Swapping side chains on a minibinder for a GrpB family protein

The target is a GrpB family protein from the Terrabacteria group: MHSLSAKPIIDIDVVIKDYSMLDAVISALERIDYHHEGNLGIAGREAFKYEGKTHLRKHHLYVCPRDSEELKRHIAFREYLRSHPEAVREYSRIKEEGAALYPFDIEKYIEHKSPFVERIYSEIGI
The starting binder, our first parent sequence: QEEEEEEEEEEQLREQGMRLPQFGYEVAMASAAASSSSSSDEPLIIIIIRRYDENDELLAEARMAFSSALGRRGLRRAERALRRFLRRLRQ

Predicted structure:
Amino acid sequence: MHSLSAKPIIDIDVVIKDYSMLDAVISALERIDYHHEGNLGIAGREAFKYEGKTHLRKHHLYVCPRDSEELKRHIAFREYLRSHPEAVREYSRIKEEGAALYPFDIEKYIEHKSPFVERIYSEIGI
Amino acid sequence: QEEEEEEEEEEQLREQGMRLPQFGYEVAMASAAASSSSSSDEPLIIIIIRRYDENDELLAEARMAFSSALGRRGLRRAERALRRFLRRLRQ
């Protein structure tokens, strides 16, 4: 539990058609005090930092092109679950099991869920 | 003007004691207003907001989509929507 307090609980992804829009989006975000940091080693994900926003809850802000593989996986996974009630039930069971086994170890909890998530990606063809 | 209207709406929700982590209801209305044939239009910008619990479980997801038919208006609408959402991130 407490090790998770360092992970931001809100992620904001600004999805753009492609990188031709990036400069315009960087300029718009600069006007509201978000400063571009580059992709920080993750292709398809541009990171932004902010300072002096102590009045706001902790969050991350990213800009991603529409064809980002990371974004595609997350969208496809959610759409698969929306159309497959049996998969939803199985995932819920796996999550309950992982939470019982690893209530204070987020890394182990994520590893417990990973085989299911990877299987779904394989079935979708991602 | 728009800032006053947004602030009044937010204060009204607070006075009603609302505690809902609803990121997307306002966004969905804005997206619908922007398009007359949105089913065939490719969005110019999509803003996706995800909130997680301490177990990295997704608690809520909201999506704001801005049509390519809006051109530069789409970018400005997306910027305004993001600013409005950021106000809801207050501690």
The structures and binding effects described here all come from computation; none has been measured.

1. Weaker or stronger: the binder with E57Q, R83W and F85M? In the parent sequence, loop residue E57 forms a salt bridge with target K95, while R83 and F85 on helix 2 rest against target I32 and I12. Result: Weaker, by prediction, so the parent sequence stays. Q57 now bonds to the backbone of target L81, W83 only grazes I32, M85 loses its contact, and the whole pose shifts. The thinner helix packing may be the cost, though the three swaps can't be separated.

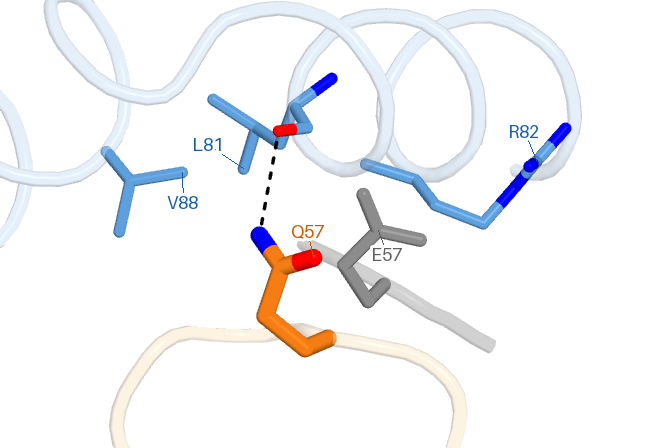
Close-up of E57Q near target residues L81, R82 and V88, with the old side chain in gray, the new one in orange and the target in blue. Only one of the repeated predictions is pictured each time, with dashes for its possible hydrogen bonds; the discussion ignores those that don't recur across predictions.

2. True or false: I47V, R50M and E54K together would boost the binder's affinity for the target. I47 lightly touches target I12, D13 and V14; R50, on the same strand, has a backbone hydrogen bond with D11 and a salt bridge with D13; loop residue E54 lies against L4. Result: False; predicted affinity drops sharply, and the parent sequence is kept. The mutant can't be placed on the target with confidence, so its new contacts are unknown. One suspect is M50, which sets a nonpolar chain beside acidic D11 and D13.

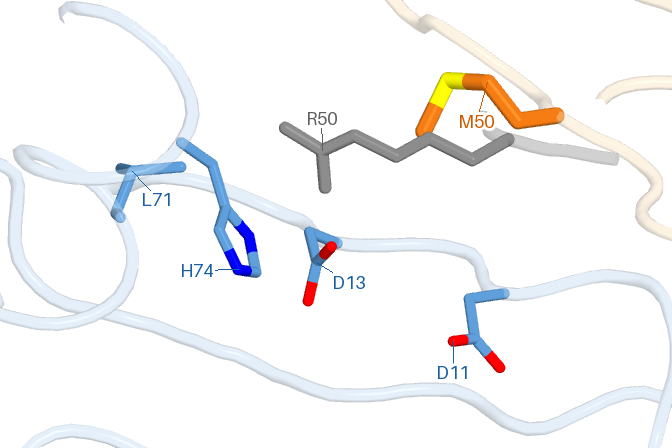
Close-up of R50M near target residues D11, D13, L71 and H74.

3. Compared with the parent sequence, does the N55Y, E61D and Q91V version improve binding to the target? Loop residue N55 only brushes target L4 and Y109, E61 on strand 2 has a salt bridge with R78, and Q91 at the chain's end bonds with H55 and L56 and rests on R57. Result: No, predicted binding declines sharply, and the swaps are dropped. Again the model gives no dependable placement. Y is much larger than N, so crowding at position 55 is a possible cause.

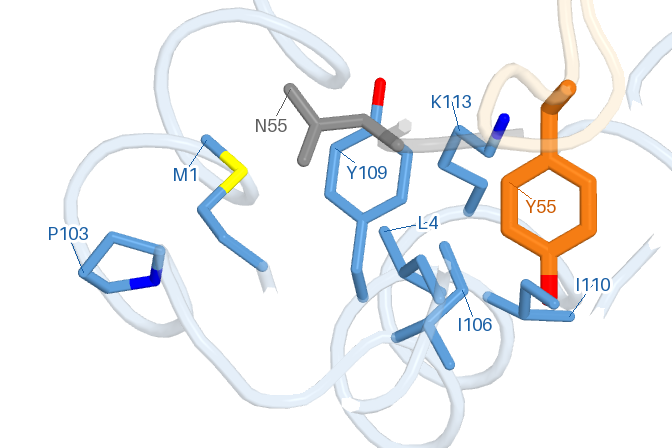
Close-up of N55Y near target residues M1, L4, P103, I106, Y109, I110 and K113.

4. Weaker or stronger: the binder with R51N, E54G and E57V? R51, on strand 1, lies on target I10 but close to the like-charged R57. E54 touches L4, and E57 holds its salt bridge with K95. Result: Neither; predicted binding is about level, and the parent sequence stays. N51 keeps I10, the backbone of G54 bonds to K95, and V57 settles on V88. Meanwhile E61 loses its salt bridge with R78. The nonpolar match between V57 and V88 may help offset the lost charge pairs.

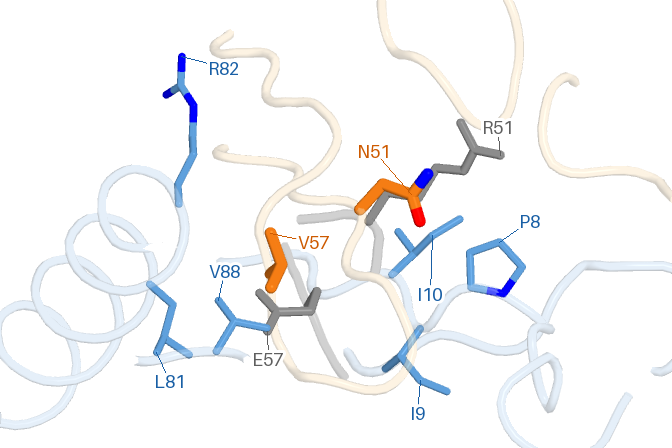
Close-up of R51N and E57V near target residues P8, I9, I10, L81, R82 and V88.

5. True or false: R51Y, E61R and L75M would boost the binder's affinity for the target. R51 rests on target I10, E61 pairs with R78, and L75 on helix 2 sits against A24. Result: False; predicted affinity goes down, and the swaps are not kept. Y51 reaches P8 as well as I10, and M75 adds V25 to A24, yet R61 finds no lasting partner and the pose shifts. R61 carries the same charge as target R78, which probably doesn't help.

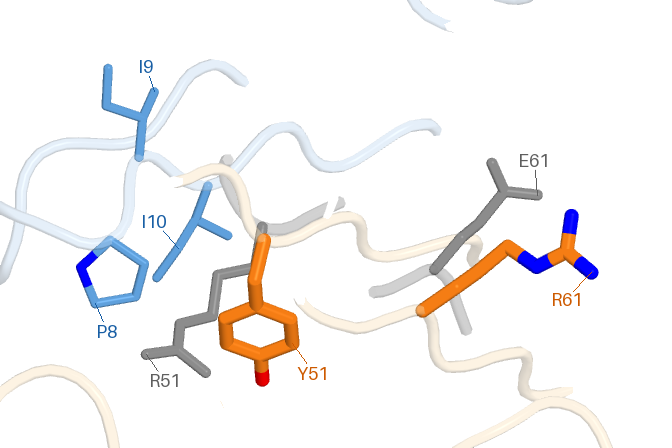
Close-up of R51Y and E61R near target residues P8, I9 and I10.

6. Does the version with L20I, S31D and R50S improve binding over the parent sequence? L20 and S31 sit in loops away from the target. R50 has its backbone bond with target D11 and its salt bridge with D13. Result: Yes, predicted binding improves, and this mutant becomes the parent sequence. S50 keeps the D11 backbone bond, gives up the salt bridge and gains a hydrogen bond with R78, which Y52 now also bonds. A small polar residue seems to suit this spot. I20 and D31 still touch nothing, so the contacts don't show what they contribute.

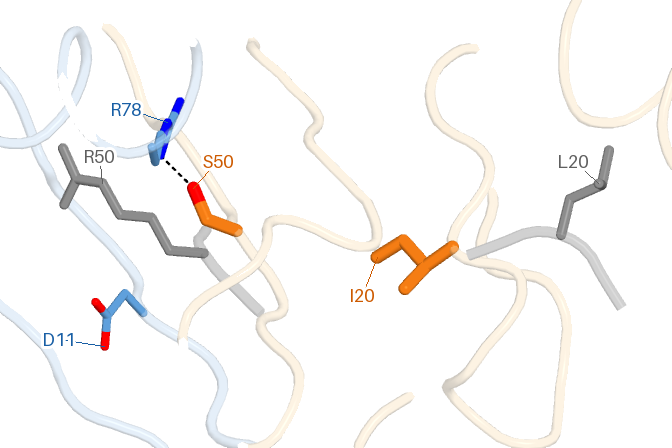
Close-up of R50S and L20I, with target residues D11 and R78.

7. Weaker or stronger: the binder with I46W, I48F and I49Q? All three sit on strand 1. I46 and I48 make backbone bonds with target V15 and D13, I48 also lies on V15, and I49 grazes I10, D11 and I12. Result: Weaker, and by a wide margin in the prediction; the parent sequence stays. No trustworthy placement emerges. Two large aromatic rings may be too bulky for this strand, though Q49 could share the blame.

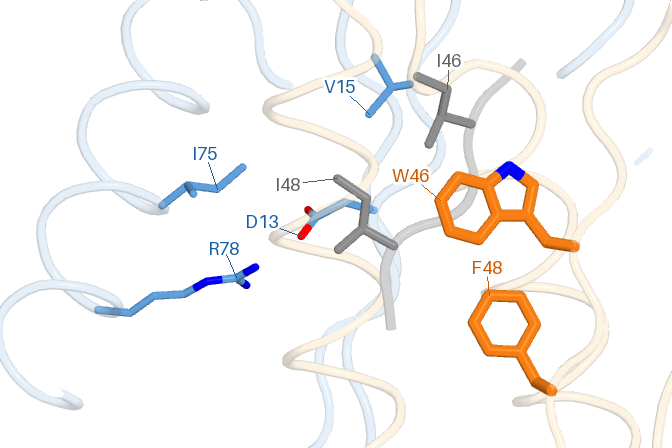
Close-up of I48F and I46W near target residues D13, V15, I75 and R78.

8. True or false: Q16E, I46T and E57V would boost the binder's affinity for the target. Q16, on helix 1, touches nothing on the target. I46 has its backbone bond with V15, and E57 now lies against V88. Result: True, predicted affinity goes up, and this mutant is the new parent sequence. T46 keeps the bond with V15, V57 stays on V88, and E42 gains contact with R66. Nonpolar V is a natural neighbor for V88, but the trio can't be split, and E16 still has no contact.

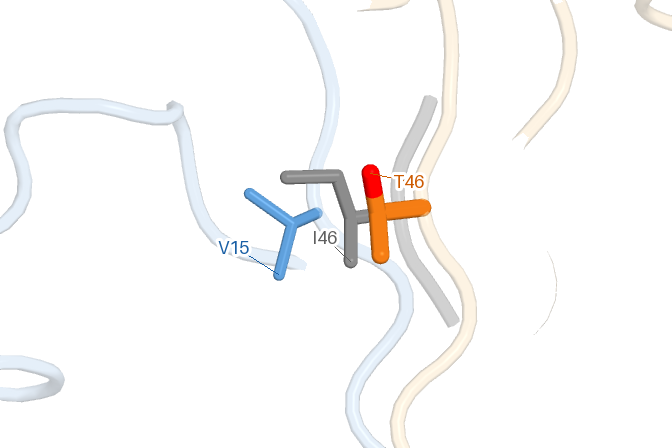
Close-up of I46T beside target residue V15.

9. Is binding improved over the parent sequence by E15D, I48Y and L58D? E15, on helix 1, has no target contact. I48 bonds through its backbone with target D13 and lies on V15, and loop residue L58 rests on R78 and R82. Result: No, predicted binding declines sharply, and nothing is carried forward. The mutant's placement is too uncertain to read. The larger, more polar Y48 may fit poorly against V15.

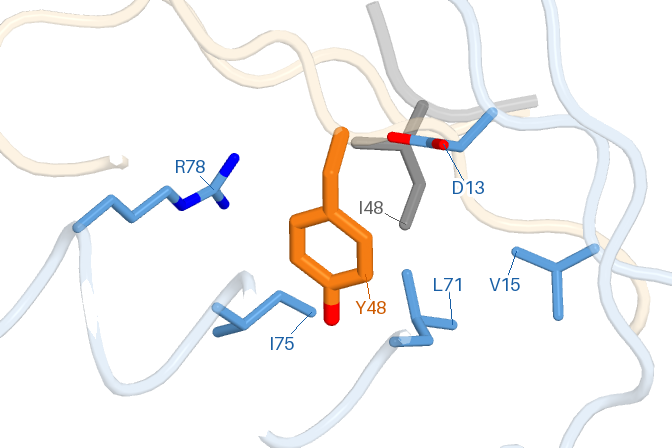
Close-up of I48Y near target residues D13, V15, L71, I75 and R78.

10. Weaker or stronger: the binder with L13F, Q22R and F23A? L13 is on helix 1, Q22 and F23 are in the loop after it, and none meets the target. Result: Neither; predicted binding is about the same, and the parent sequence stays. The new residues don't reach the target either, which fits the level outcome. Elsewhere, I49 gains contact with target I12 and N55 with S92.

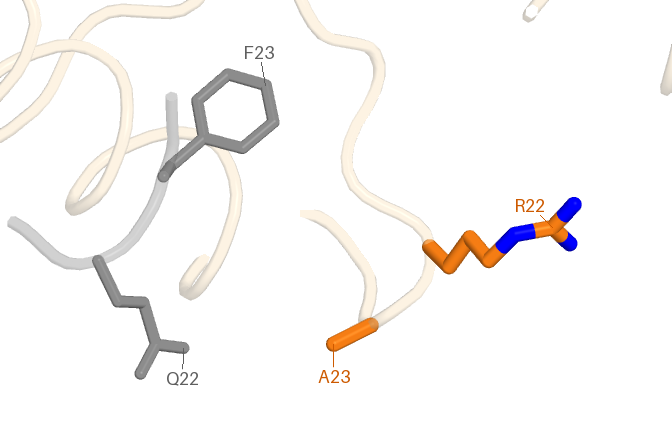
Close-up of F23A and Q22R, with no target residue near enough to be drawn.

11. True or false: I20W, E54F and L86V would boost the binder's affinity for the target. I20 is clear of the target, the backbone of E54 bonds to K95, and L86 on helix 2 lies against Y34. Result: False; predicted affinity falls sharply, and the swaps are dropped. None of the new residues keeps a target contact, the pose shifts, and Y52 loses its bonds with H74 and R78. V is shorter than L, so it may no longer reach Y34.

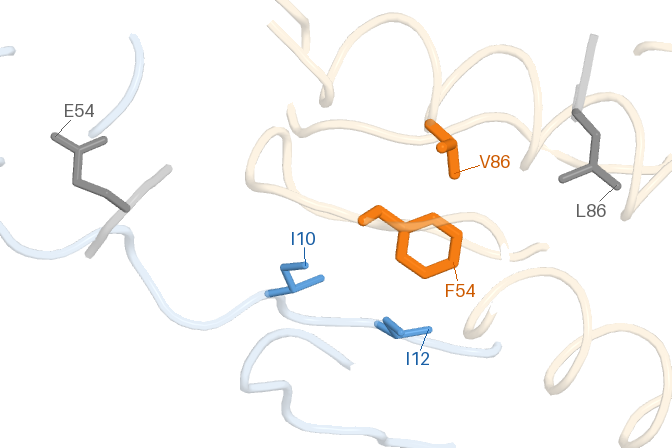
Close-up of L86V and E54F near target residues I10 and I12.

12. How does the E15R, E54R and D56E version compare with the parent sequence: is binding to the target better? E15 touches nothing, E54 has its backbone bond to target K95, and D56 rests on Y91 and pairs with K95. Result: No, predicted binding is on a par, and the parent sequence stays. R54 keeps the backbone bond. E56 keeps its old contacts and adds a hydrogen bond with Y91 and a salt bridge with K113, while E42 loses R66. Either acid can evidently pair with K95 in the model.

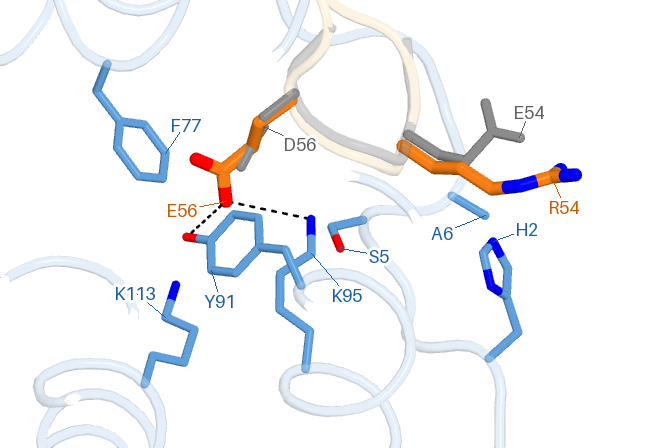
Close-up of D56E and E54R near target residues H2, S5, A6, F77, Y91, K95 and K113.

13. Weaker or stronger: the binder with I20L, S50T and R51E? I20 is free of the target, S50 bonds with D11 and R78, and R51 lies on P8 and I10. Result: Neither; the prediction is about level, and no swap is kept. T50 keeps both bonds, and E51 holds P8 and I10 while adding a salt bridge with R57. But D56 loses its pairing with K95, and N55 its bond with S92. These gains and losses may cancel out.

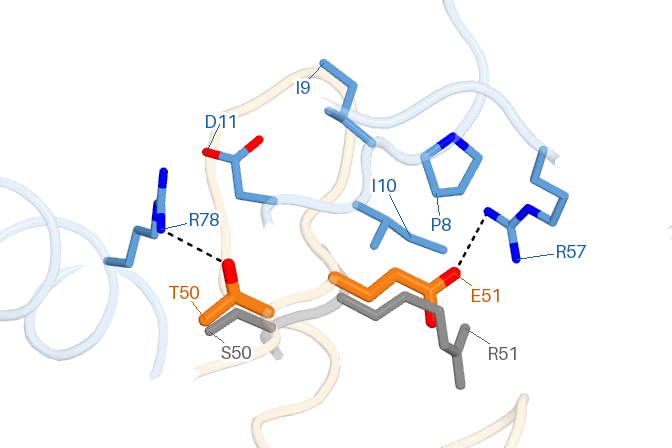
Close-up of R51E and S50T near target residues P8, I9, I10, D11, R57 and R78.

14. True or false: R51W, N55W and Q91D would boost the binder's affinity for the target. R51 rests on P8 and I10, N55 touches V88 and bonds with S92, and Q91 has a backbone bond with H55 and lies on R57. Result: False; predicted affinity goes down sharply, and the parent sequence stays. W51 keeps its neighbors, but W55 only skims H2 and D91 loses the target altogether. W is probably too large to take N55's place.

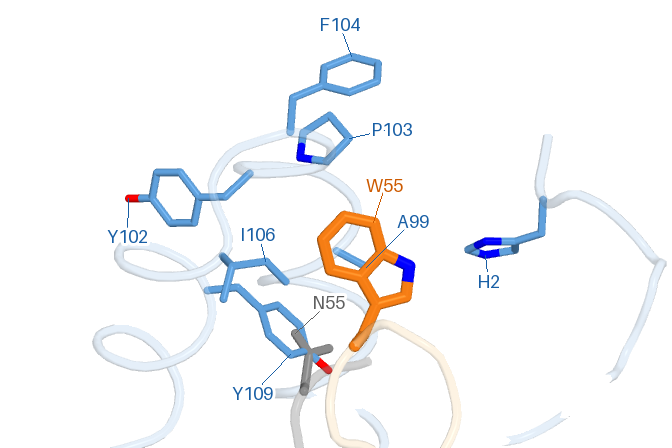
Close-up of N55W near target residues H2, A99, Y102, P103, F104, I106 and Y109.

15. Does the version with E42A, Y52L and L89S bind the target better than the parent sequence? E42 lies on R66. Y52 has a backbone bond with I9, rests on D11 and R78, and bonds with H74 and R78. L89, near the end of helix 2, packs among I10, R57 and H59. Result: No, predicted binding declines sharply, and the swaps are discarded. L52 keeps only the I9 bond, S89 only a bond with R57, and A42 just grazes R66. L52 can't form side-chain hydrogen bonds, and S89 offers little nonpolar surface.

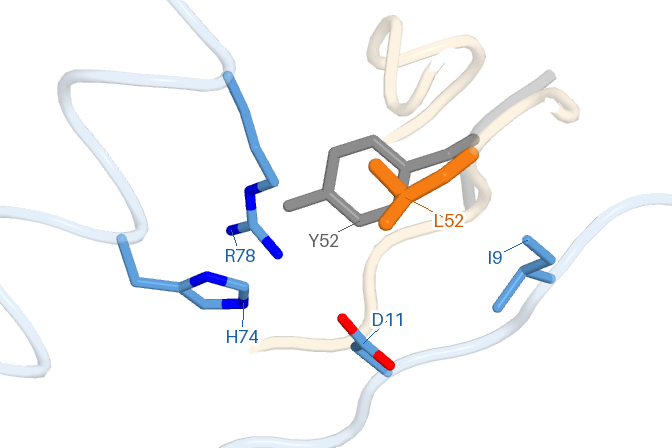
Close-up of Y52L near target residues I9, D11, H74 and R78.

16. Weaker or stronger: the binder with L44A, Y52E and R63Q? L44, on strand 1, has a backbone bond with K17 and lies on M21. Y52 holds the contacts just described, and R63 on strand 2 sits near like-charged R78. Result: Weaker, by a large predicted margin, so the parent sequence stays. The placement is not reliable enough to show new contacts. E52 lacks the aromatic ring of Y, and that may matter here.

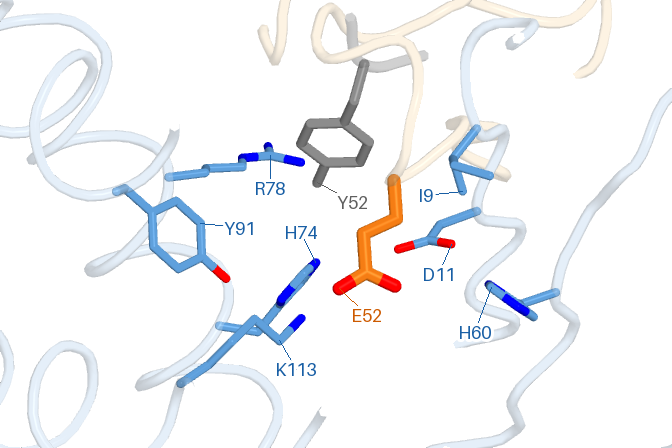
Close-up of Y52E near target residues I9, D11, H60, H74, R78, Y91 and K113.

17. True or false: E42A, E54I and L89I would boost the binder's affinity for the target. E42 lies on R66, the backbone of E54 bonds to K95, and L89 packs among I10, R57 and H59. Result: False; predicted affinity stays level, and the parent sequence is kept. A42 still meets R66, I89 keeps all of L89's contacts, and I54 only skims L4 and K95. I and L are similar in size and both nonpolar, which may be why position 89 accepts the change.

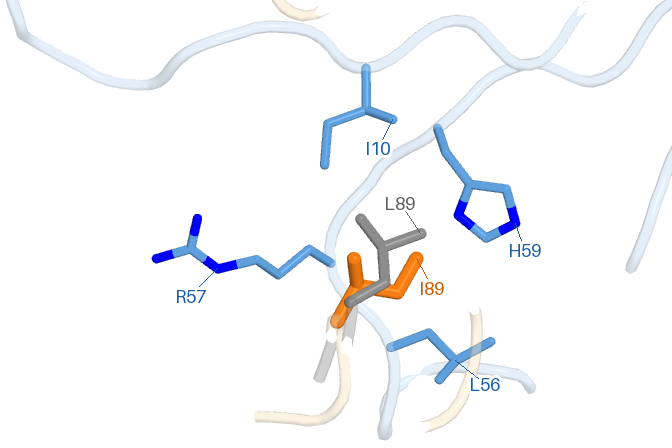
Close-up of L89I near target residues I10, L56, R57 and H59.

The best design overall is the mutant from trial 8, predicted to bind far better than the starting binder: QEEEEEEEEEEQLREEGMRIPQFGYEVAMADAAASSSSSSDEPLITIIISRYDENDVLLAEARMAFSSALGRRGLRRAERALRRFLRRLRQ

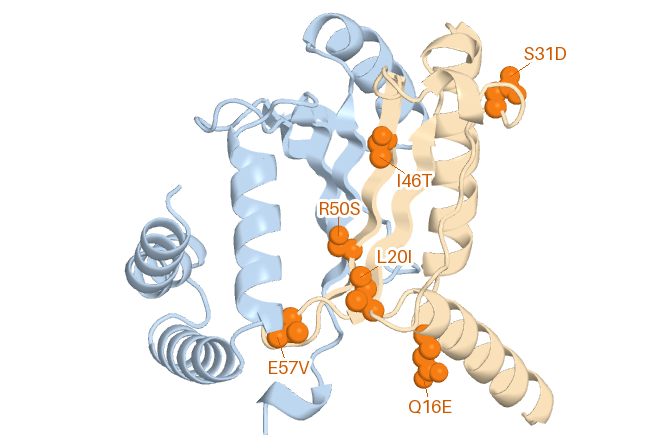
The whole final complex, with the target in pale blue, the binder in pale orange and the side chains that differ from the start as orange spheres.

What does this target want from a binder? The predictions favor a strand, binder residues 44 to 52, whose backbone pairs with the target's from K17 to I9. Along it, keep L44 against M21 and I48 against V15, and avoid aromatic rings at 48. Position 46 accepts T. Position 50 suits small polar S or T, while Y52 looks worth keeping, since both L and E appear in sharply weaker mutants. Position 51 tolerates N or E.

In the loop, favor V at 57 beside V88, an acid at 56 for K95, and N at 55 rather than bulky Y or W. Position 54 is forgiving of G, R or I, but not clearly of K or F. Keep L58 and E61 near R78.

On helix 2, favor nonpolar side chains at 75, 82, 85, 86 and 89, facing A24, I12, I10 and Y34. Position 89 takes L or I, but S looks poor. At the chain's end, Q91 is the safest choice seen. Because swaps came in threes, each of these lessons is a lead rather than a proof.